# An antibody Fv against a bacterial fasciclin domain

The starting design is an antibody Fv with no reliably modelled position on its target, a bacterial fasciclin domain-containing protein. All structures and outcomes described here are computed predictions, and none has been tested in the laboratory.

Target sequence: MTDIIDTTIQAGSLNTLVTAIETASLVNILKGTGPFTLFAPTDDAFGKLPKGVVNELLKDISKLKKILAYHVLTGKVMAAAITKMKTIKTVESSKIKINVPTDTKNIKVNDSIVTTFDVAADNGVIHIIDTVLTPASILL

Starting design: VH: QVQLQESGPGLVKPSQTLSLTCSFSGFSLKNFFVAVGWIRQPSGKGLEWLAHILLDDLKFYNPSLKSRLTISKDTSKNQVSLKITSVTAADTAVYFCAHFDLRKQAFDYWGQGTLVTVSS VL: DIQMTQSTSSLSASVGDRVTITCRASQSIDGDLNWYQQKPGKAVKLLIYYASKLQSGVPSRFSGSGSGTDYTLTISSLQQEDFATYFCQQDDDYPETFGQGTKLEIK

The two are predicted to dock like this:
Amino acid sequence: MTDIIDTTIQAGSLNTLVTAIETASLVNILKGTGPFTLFAPTDDAFGKLPKGVVNELLKDISKLKKILAYHVLTGKVMAAAITKMKTIKTVESSKIKINVPTDTKNIKVNDSIVTTFDVAADNGVIHIIDTVLTPASILL
Amino acid sequence: QVQLQESGPGLVKPSQTLSLTCSFSGFSLKNFFVAVGWIRQPSGKGLEWLAHILLDDLKFYNPSLKSRLTISKDTSKNQVSLKITSVTAADTAVYFCAHFDLRKQAFDYWGQGTLVTVSS
Amino acid sequence: DIQMTQSTSSLSASVGDRVTITCRASQSIDGDLNWYQQKPGKAVKLLIYYASKLQSGVPSRFSGSGSGTDYTLTISSLQQEDFATYFCQQDDDYPETFGQGTKLEIK
């Protein structure tokens, strides 16, 4: 049995995200009965943020929770469904924009490229992305 | 069974702070699919969303009222509270709390409402 | 903000009639449209979510349809207990907004 959290850990390139989820006390929620969809930024995606931003984010739990909730959808939203949408409402309550170019390999959620779609977990699905998503109310 | 009930002061003087409490049962705010929201209805008028809280402490406010609103929770009591500062007669309304189901994107269970009158 | 308009504020009909209540959004809301029933002295009741999905426990005579900016609530055979005010509400974008309501009066 491999839930979204275990699957994220097993990927090996999502360690900053795991730390963020743990720091925000969201592990048990995301191990719970889903289904969930997680847009998972890589360690390199976090590395694109300005120096010190990740450390400051880990100290501001309220802001961290909002950012993490912006990466989570309710339901198991597979790539096939995403490609038919213009926007998707997140758990944070604001929307992400979907850009589906003629080459589906470069599908963007906001300004972030989805590098791997449909990573299966027992309680949902993970889509790996190359940039951290931020809601409009938060500047990193 | 999802149940919610509002309680409030009934009468508040202008410029004071209005405090409301929503007591609920049959669900938990730790549930990823659940929020609690506040909606009000002035007499003979439509419904206005005020605020909601989810994921234990993630909070959202109607921008038109944001500087005056504070939503909070007490998990040990299964309660959500709303405060509105600097009230005027325009804040006279029936106030509802409601369970929001994120899968439905809808307020699927409501309290009965509590009337608050702002008068000198 | 997305404005929700219910052009009819009051509607009279008889038991057994088919009744249609309309709602218009100021921009496309992608079917994120809910319908609520409000009776005096009672809690507000969800009827329809996602434009057309029936809430559990709601009689099948209620149905919803529409897309884009234009949505309808239909009561196929009006019953005595359907005397109420009906509100539409969008959840497509922040902040959530409601229509002004349509009061259904039964002769």

The prefixes H: and L: mark the binder's heavy and light chains, and unprefixed residues belong to the target. Numbering is sequential along each chain and follows no antibody convention. Each trial is compared with the parent, the best design up to that point.

## Side chains across the binding loops

Trial 1, H:F32M/H:L55Y/L:D91W, is inferior by the score. It trades a CDR-H1 ring for a flexible side chain and adds aromatics to CDR-H2 and CDR-L3. Neither parent nor variant docks convincingly, so contacts cannot explain the result.

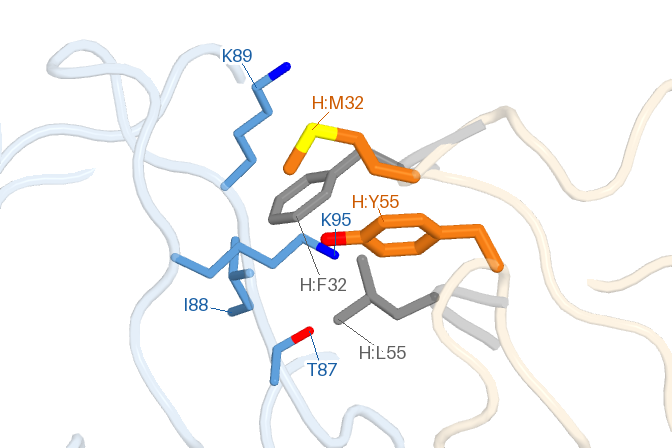
H:F32M/H:L55Y near T87, I88, K89 and K95, with the parent laid onto the variant's pose, old side chains gray, new ones orange and target residues blue. Each close-up shows one of several predicted models, with close polar atoms joined by dashes; some don't hold up in repeat predictions, and the text doesn't count them.

Trial 2, H:F33S/L:D91Y, is expected to hurt. A CDR-H1 phenylalanine shrinks to serine and a CDR-L3 acid becomes a neutral aromatic. The Fv's placement remains uncertain.

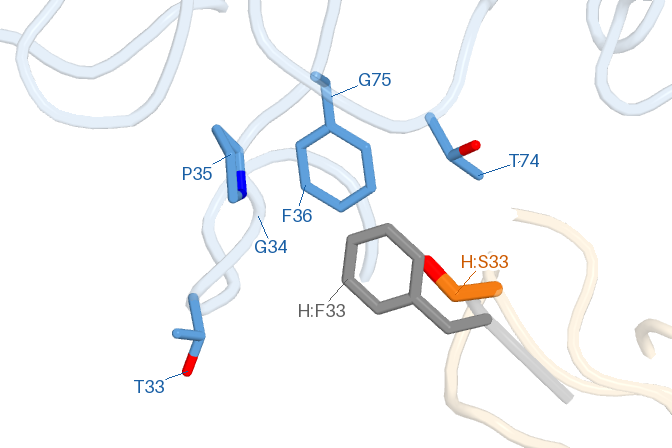
H:F33S beside G34, P35, F36 and T74.

In trial 3, H:L55W/L:D91T is predicted to diminish binding. A bulky indole in CDR-H2 and a small polar residue in CDR-L3 yield no dependable interface to interpret.

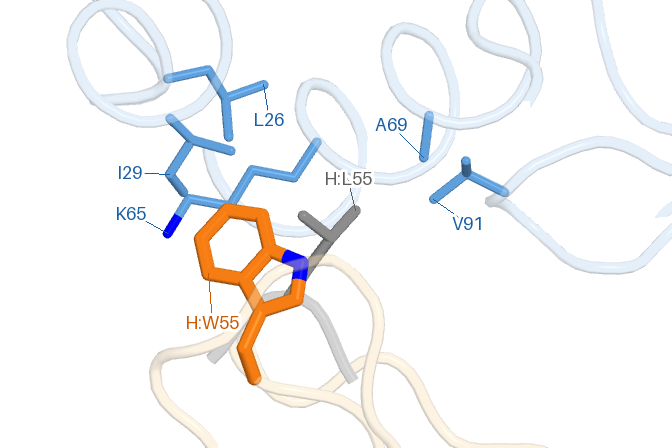
H:L55W near L26, I29, K65 and A69.

Trial 4, H:F33Y/L:D93Y, is inferior by the score. One tyrosine adds a hydroxyl to an existing ring and the other removes a negative charge, but the docking stays unresolved.

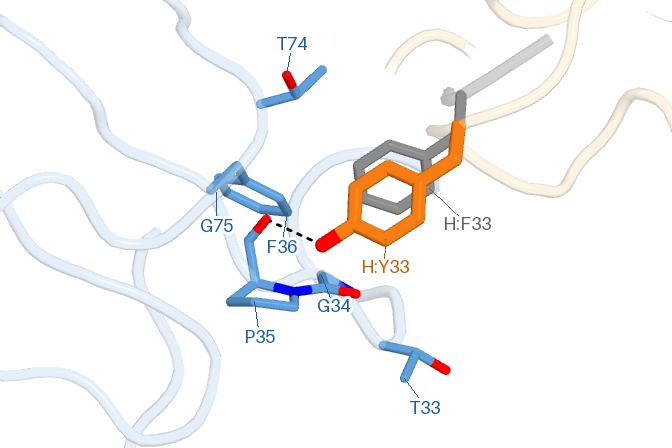
H:F33Y beside G34, P35, F36 and T74.

The mutations of trial 5, H:F33I/H:D57Q/H:R103W, are expected to hurt. They replace a ring with a branched side chain and remove charges from CDR-H2 and CDR-H3. With no trustworthy pose, the cause is unclear.

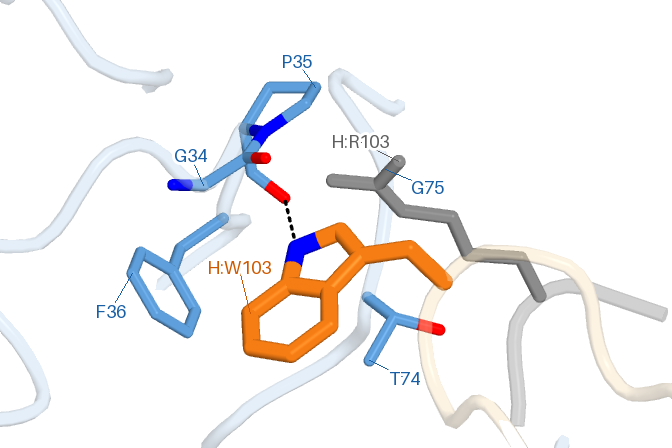
H:R103W near G34, P35, T74 and G75.

Trial 6, H:F32S/H:L102I, is predicted to diminish binding. It removes a CDR-H1 aromatic and shifts the branch point of a CDR-H3 side chain, again without a clear placement. The starting design remains the parent.

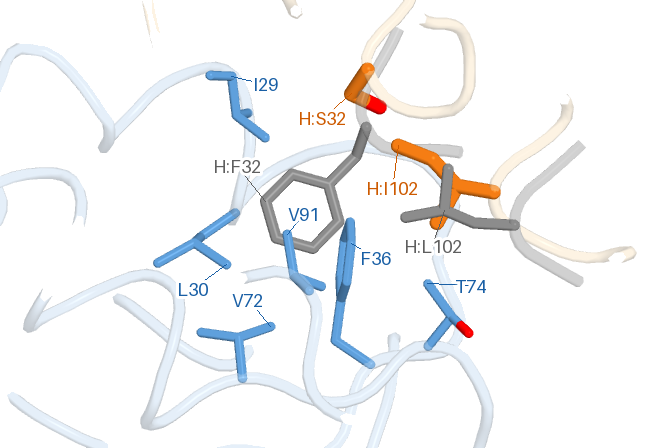
H:F32S/H:L102I near I29, L30, F36, V72, T74 and V91.

## CDR-L3 and the surface around K89 and E92

Trial 7, H:K30S/L:D91Y, is predicted to boost binding greatly and becomes the parent. The Fv now takes a definite position. H:S30 grazes I29, while L:Y91 rests against K89 and forms a backbone hydrogen bond with it.

An aromatic ring suits the long aliphatic stem of lysine, and shedding H:K30 may ease the approach to a lysine-rich face. Neither mutation is tested alone, however. L:D91Y also appears in the losing trial 2, so that tyrosine does not guarantee a gain.

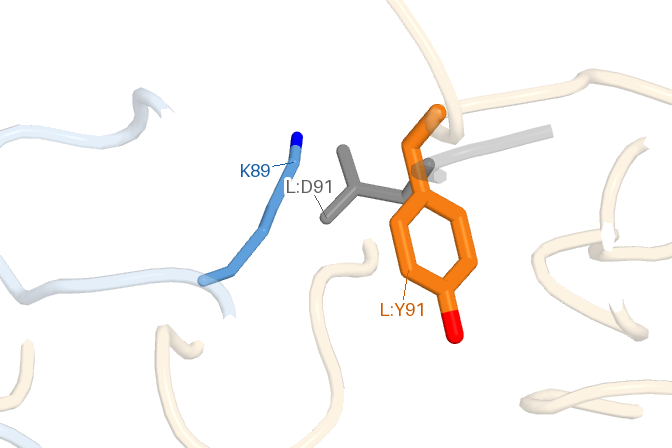
L:D91Y beside K89.

Trial 8, H:F60Y/H:R103Q/L:Y91T, is superior by the score, and all its mutations carry forward. H:Y60 keeps the phenylalanine's packing against K66 and E92 and adds a hydrogen bond to the E92 backbone. H:Q103 settles against T74, which the arginine only brushes.

L:T91 gives up the packing on K89 but retains the backbone hydrogen bond, and neighboring L:D92 loses its backbone bond to K95. The heavy-chain gains plausibly outweigh these losses, and a ring at L:91 appears dispensable.

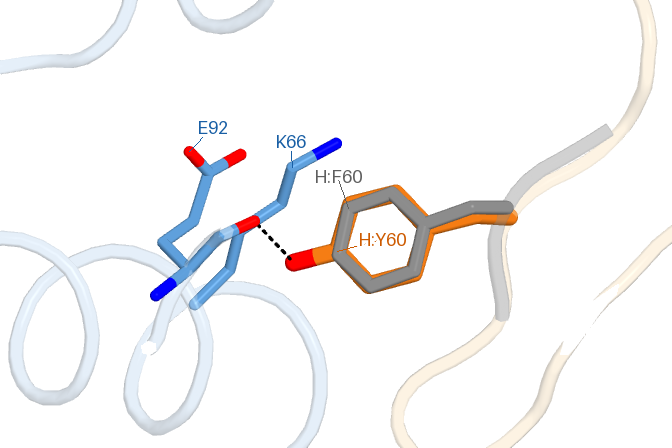
H:F60Y beside K66 and E92.

## CDR-H2 and the helix bearing K65 and K66

In trial 9, H:S30F/H:L55Q/H:L58T is expected to hurt severely. In the parent, H:S30 skims I29, H:L55 packs against I29 and makes a backbone hydrogen bond with K65, and H:L58 leans on K66. The variant can no longer be placed reliably. Making both leucines polar may remove useful hydrophobic packing, although the added bulk at H:30 could also be responsible.

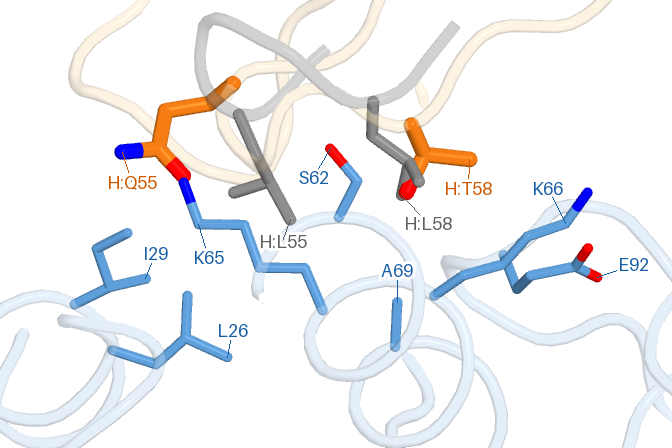
H:L55Q/H:L58T near I29, K65, K66 and A69, with the variant laid onto the parent's pose.

Trial 10, H:Y60F/L:D92G, is inferior by the score. Phenylalanine still lies against K66 and E92, but without the hydroxyl the bond to the E92 backbone disappears. L:G92 has a backbone hydrogen bond to K95 in place of the aspartate's salt bridge. Either lost polar interaction could account for the decline.

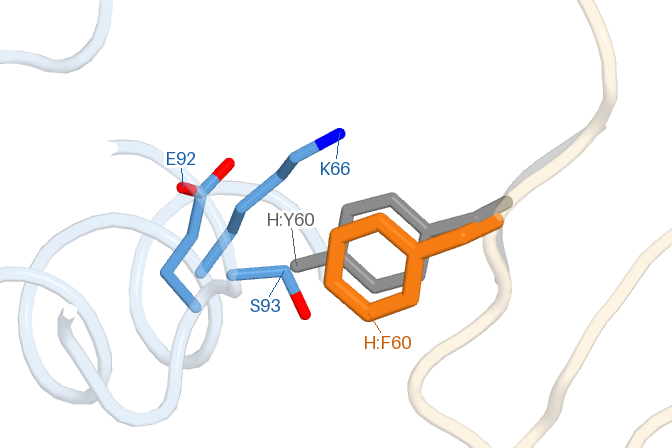
H:Y60F beside K66, E92 and S93.

Trial 11, H:N31H/H:D57N, is predicted to diminish binding sharply. The parent's H:N31 makes only glancing contact with I29, whereas H:D57 forms a salt bridge with K65. Neither replacement keeps a persistent contact. Asparagine has nearly the shape of aspartate but lacks its charge, so the broken ion pair is the likelier cause, though the histidine may contribute.

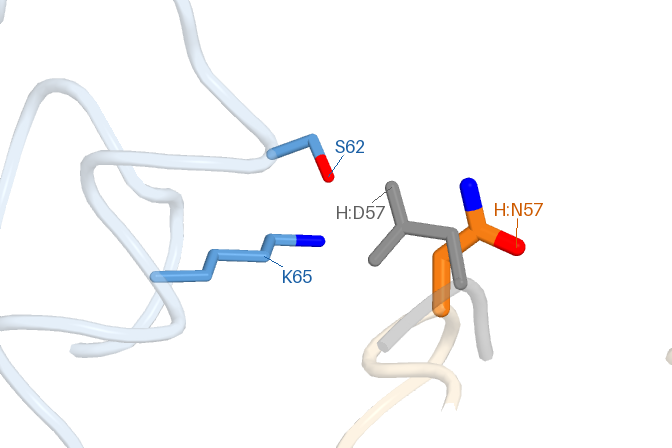
H:D57N near S62 and K65.

## CDR-H1, the hydrophobic patch and its surroundings

Trial 12, H:F32Y/H:L58D/L:D92W, is far inferior by the score. In the parent, H:F32 nestles among I29, L30, F36, V72 and V91, H:L58 lies against K66, and L:D92 pairs with K95. The variant has no dependable pose.

Each mutation carries a plausible cost. A hydroxyl is hard to bury among nonpolar side chains, aspartate cannot reproduce leucine's packing even beside a lysine, and tryptophan cannot form a salt bridge.

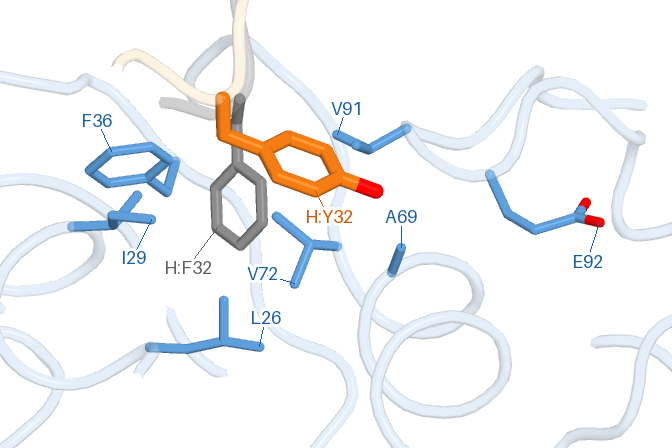
H:F32Y near L26, I29, F36, V72 and V91, with the variant laid onto the parent's pose.

Trial 13, H:N31T/H:F32S, is expected to help and becomes the parent. H:T31, like the asparagine before it, just reaches I29. H:S32 does no more than that, giving up the phenylalanine's broad packing.

The neighboring H:F33, however, leaves G34 and T74 to cover I29, L30 and V72, while H:Y60 loses its packing on K66. The second ring seems to stand in for the first, which may explain why serine is tolerated. The contacts do not show why the variant comes out ahead.

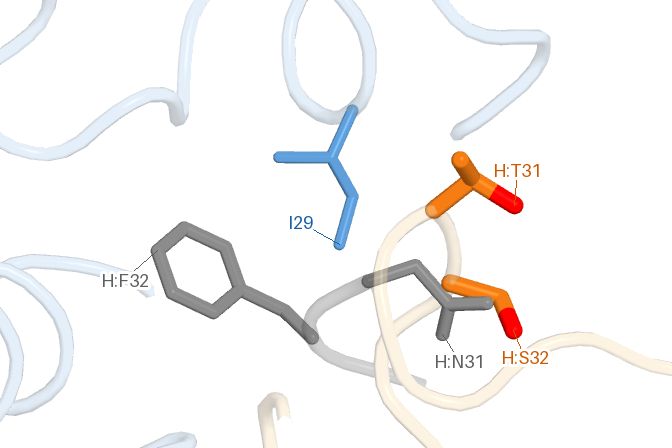
H:N31T/H:F32S beside I29, with the parent laid onto the variant's pose.

In trial 14, H:S32F/H:Q103R is predicted to diminish binding. H:F32 reclaims I29, L30, F36, V72 and V91, and H:F33 returns to G34 and T74. H:R103 makes only faint contact with T74, where glutamine packs. That loss mirrors trial 8 and suggests that glutamine fits better, although neither trial isolates it.

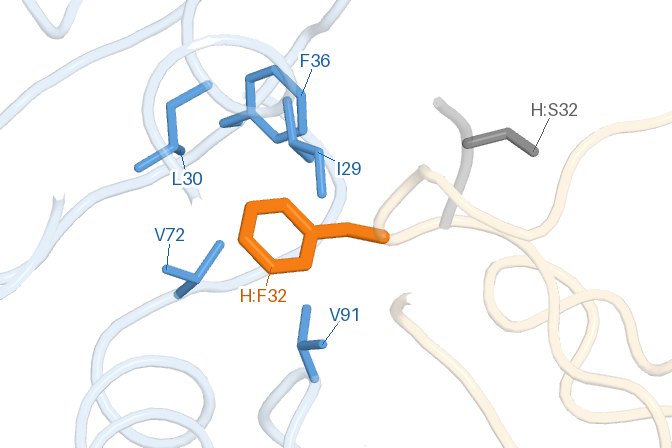
H:S32F among I29, L30, F36, V72 and V91, with the parent laid onto the variant's pose.

Trial 15, H:S32F/H:Y60E, is superior by the score and is carried forward. H:F32 again fills the patch, now reaching L26 as well, and H:F33 moves back to G34 and T74. H:E60 exchanges the tyrosine's bond to the E92 backbone for a salt bridge with K66 and packing on S93. H:H52 also gains a hydrogen bond to S93.

The glutamate lies close to the like-charged E92, a cost that the gains apparently cover. Since H:S32F accompanies a loss in trial 14 and a gain here, its partner mutation seems to matter, but glutamate is never tested without the restored ring.

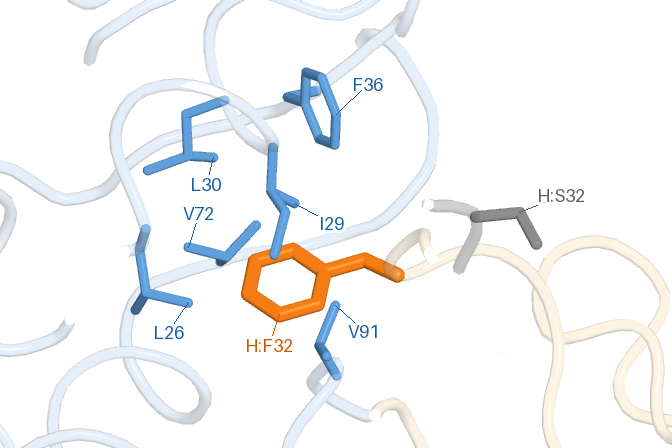
H:S32F among L26, I29, L30, F36, V72 and V91, with the parent laid onto the variant's pose.

## The CDR3 loops at K89, V91 and K95

Trial 16, H:L102V/L:D93E/L:E96D, is expected to hurt, so the parent stays. H:V102 loses the leucine's packing on V91 and merely brushes T74. L:E93 gives up the aspartate's contact with K95, L:D96 loses the glutamate's salt bridge with K89, and neither finds a stable partner. The bond between H:H52 and S93 also disappears.

Each mutation preserves chemical class while changing length by one carbon, which suggests that reach matters in this region.

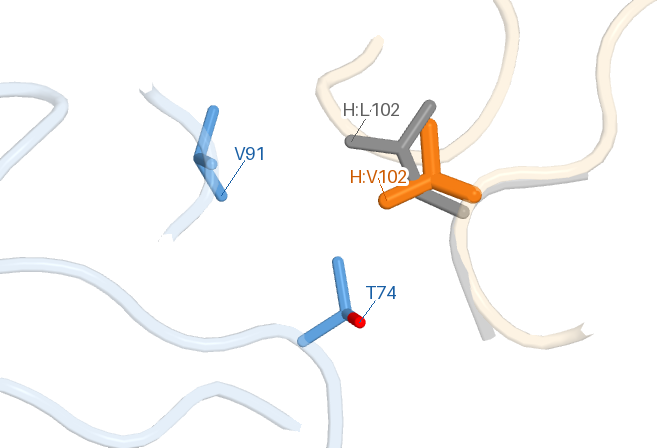
H:L102V near T74 and V91.

## The whole interface

The best design overall is that of trial 15, which differs from the start by H:K30S/H:N31T/H:F60E/H:R103Q/L:D91T. It is far superior to the start by the score, and its interface is modelled with confidence.

Final design: VH: QVQLQESGPGLVKPSQTLSLTCSFSGFSLSTFFVAVGWIRQPSGKGLEWLAHILLDDLKEYNPSLKSRLTISKDTSKNQVSLKITSVTAADTAVYFCAHFDLQKQAFDYWGQGTLVTVSS VL: DIQMTQSTSSLSASVGDRVTITCRASQSIDGDLNWYQQKPGKAVKLLIYYASKLQSGVPSRFSGSGSGTDYTLTISSLQQEDFATYFCQQTDDYPETFGQGTKLEIK

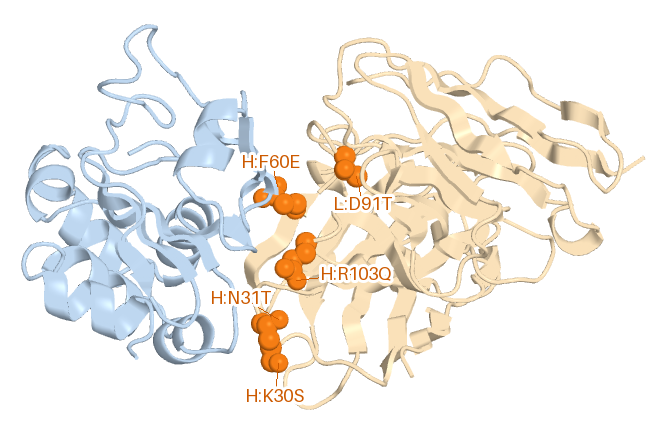
The final complex, with the target pale blue, the binder pale orange and side chains that differ from the start as orange spheres.

The predictions favor a binder that covers the target's hydrophobic patch and meets the surrounding lysines with acids. Phenylalanine at H:32 covers L26, I29, L30, F36, V72 and V91, flanked by H:F33 on G34, F36 and T74. Serine can serve at H:32 in a design where H:F33 moves in. Leucines supply further packing, with H:L55 on I29, H:L58 on K65, K66 and A69, and H:L102 on V91.

The favored charge pairs are H:D57 with K65, H:E60 with K66, L:D92 with K95 and L:E96 with K89. Around them, H:H52 hydrogen-bonds to S93, H:Q105 to K89, and L:D93 rests against K95. A small threonine at L:91 is enough to keep the backbone bond with K89.

Because the mutations come in groups, the cautions are inferences. The predictions argue against polar replacements for the CDR-H2 leucines, tyrosine at H:32, arginine in place of H:Q103, neutralizing the acids that pair with lysines, and changing the length of CDR3 side chains that already reach their partners.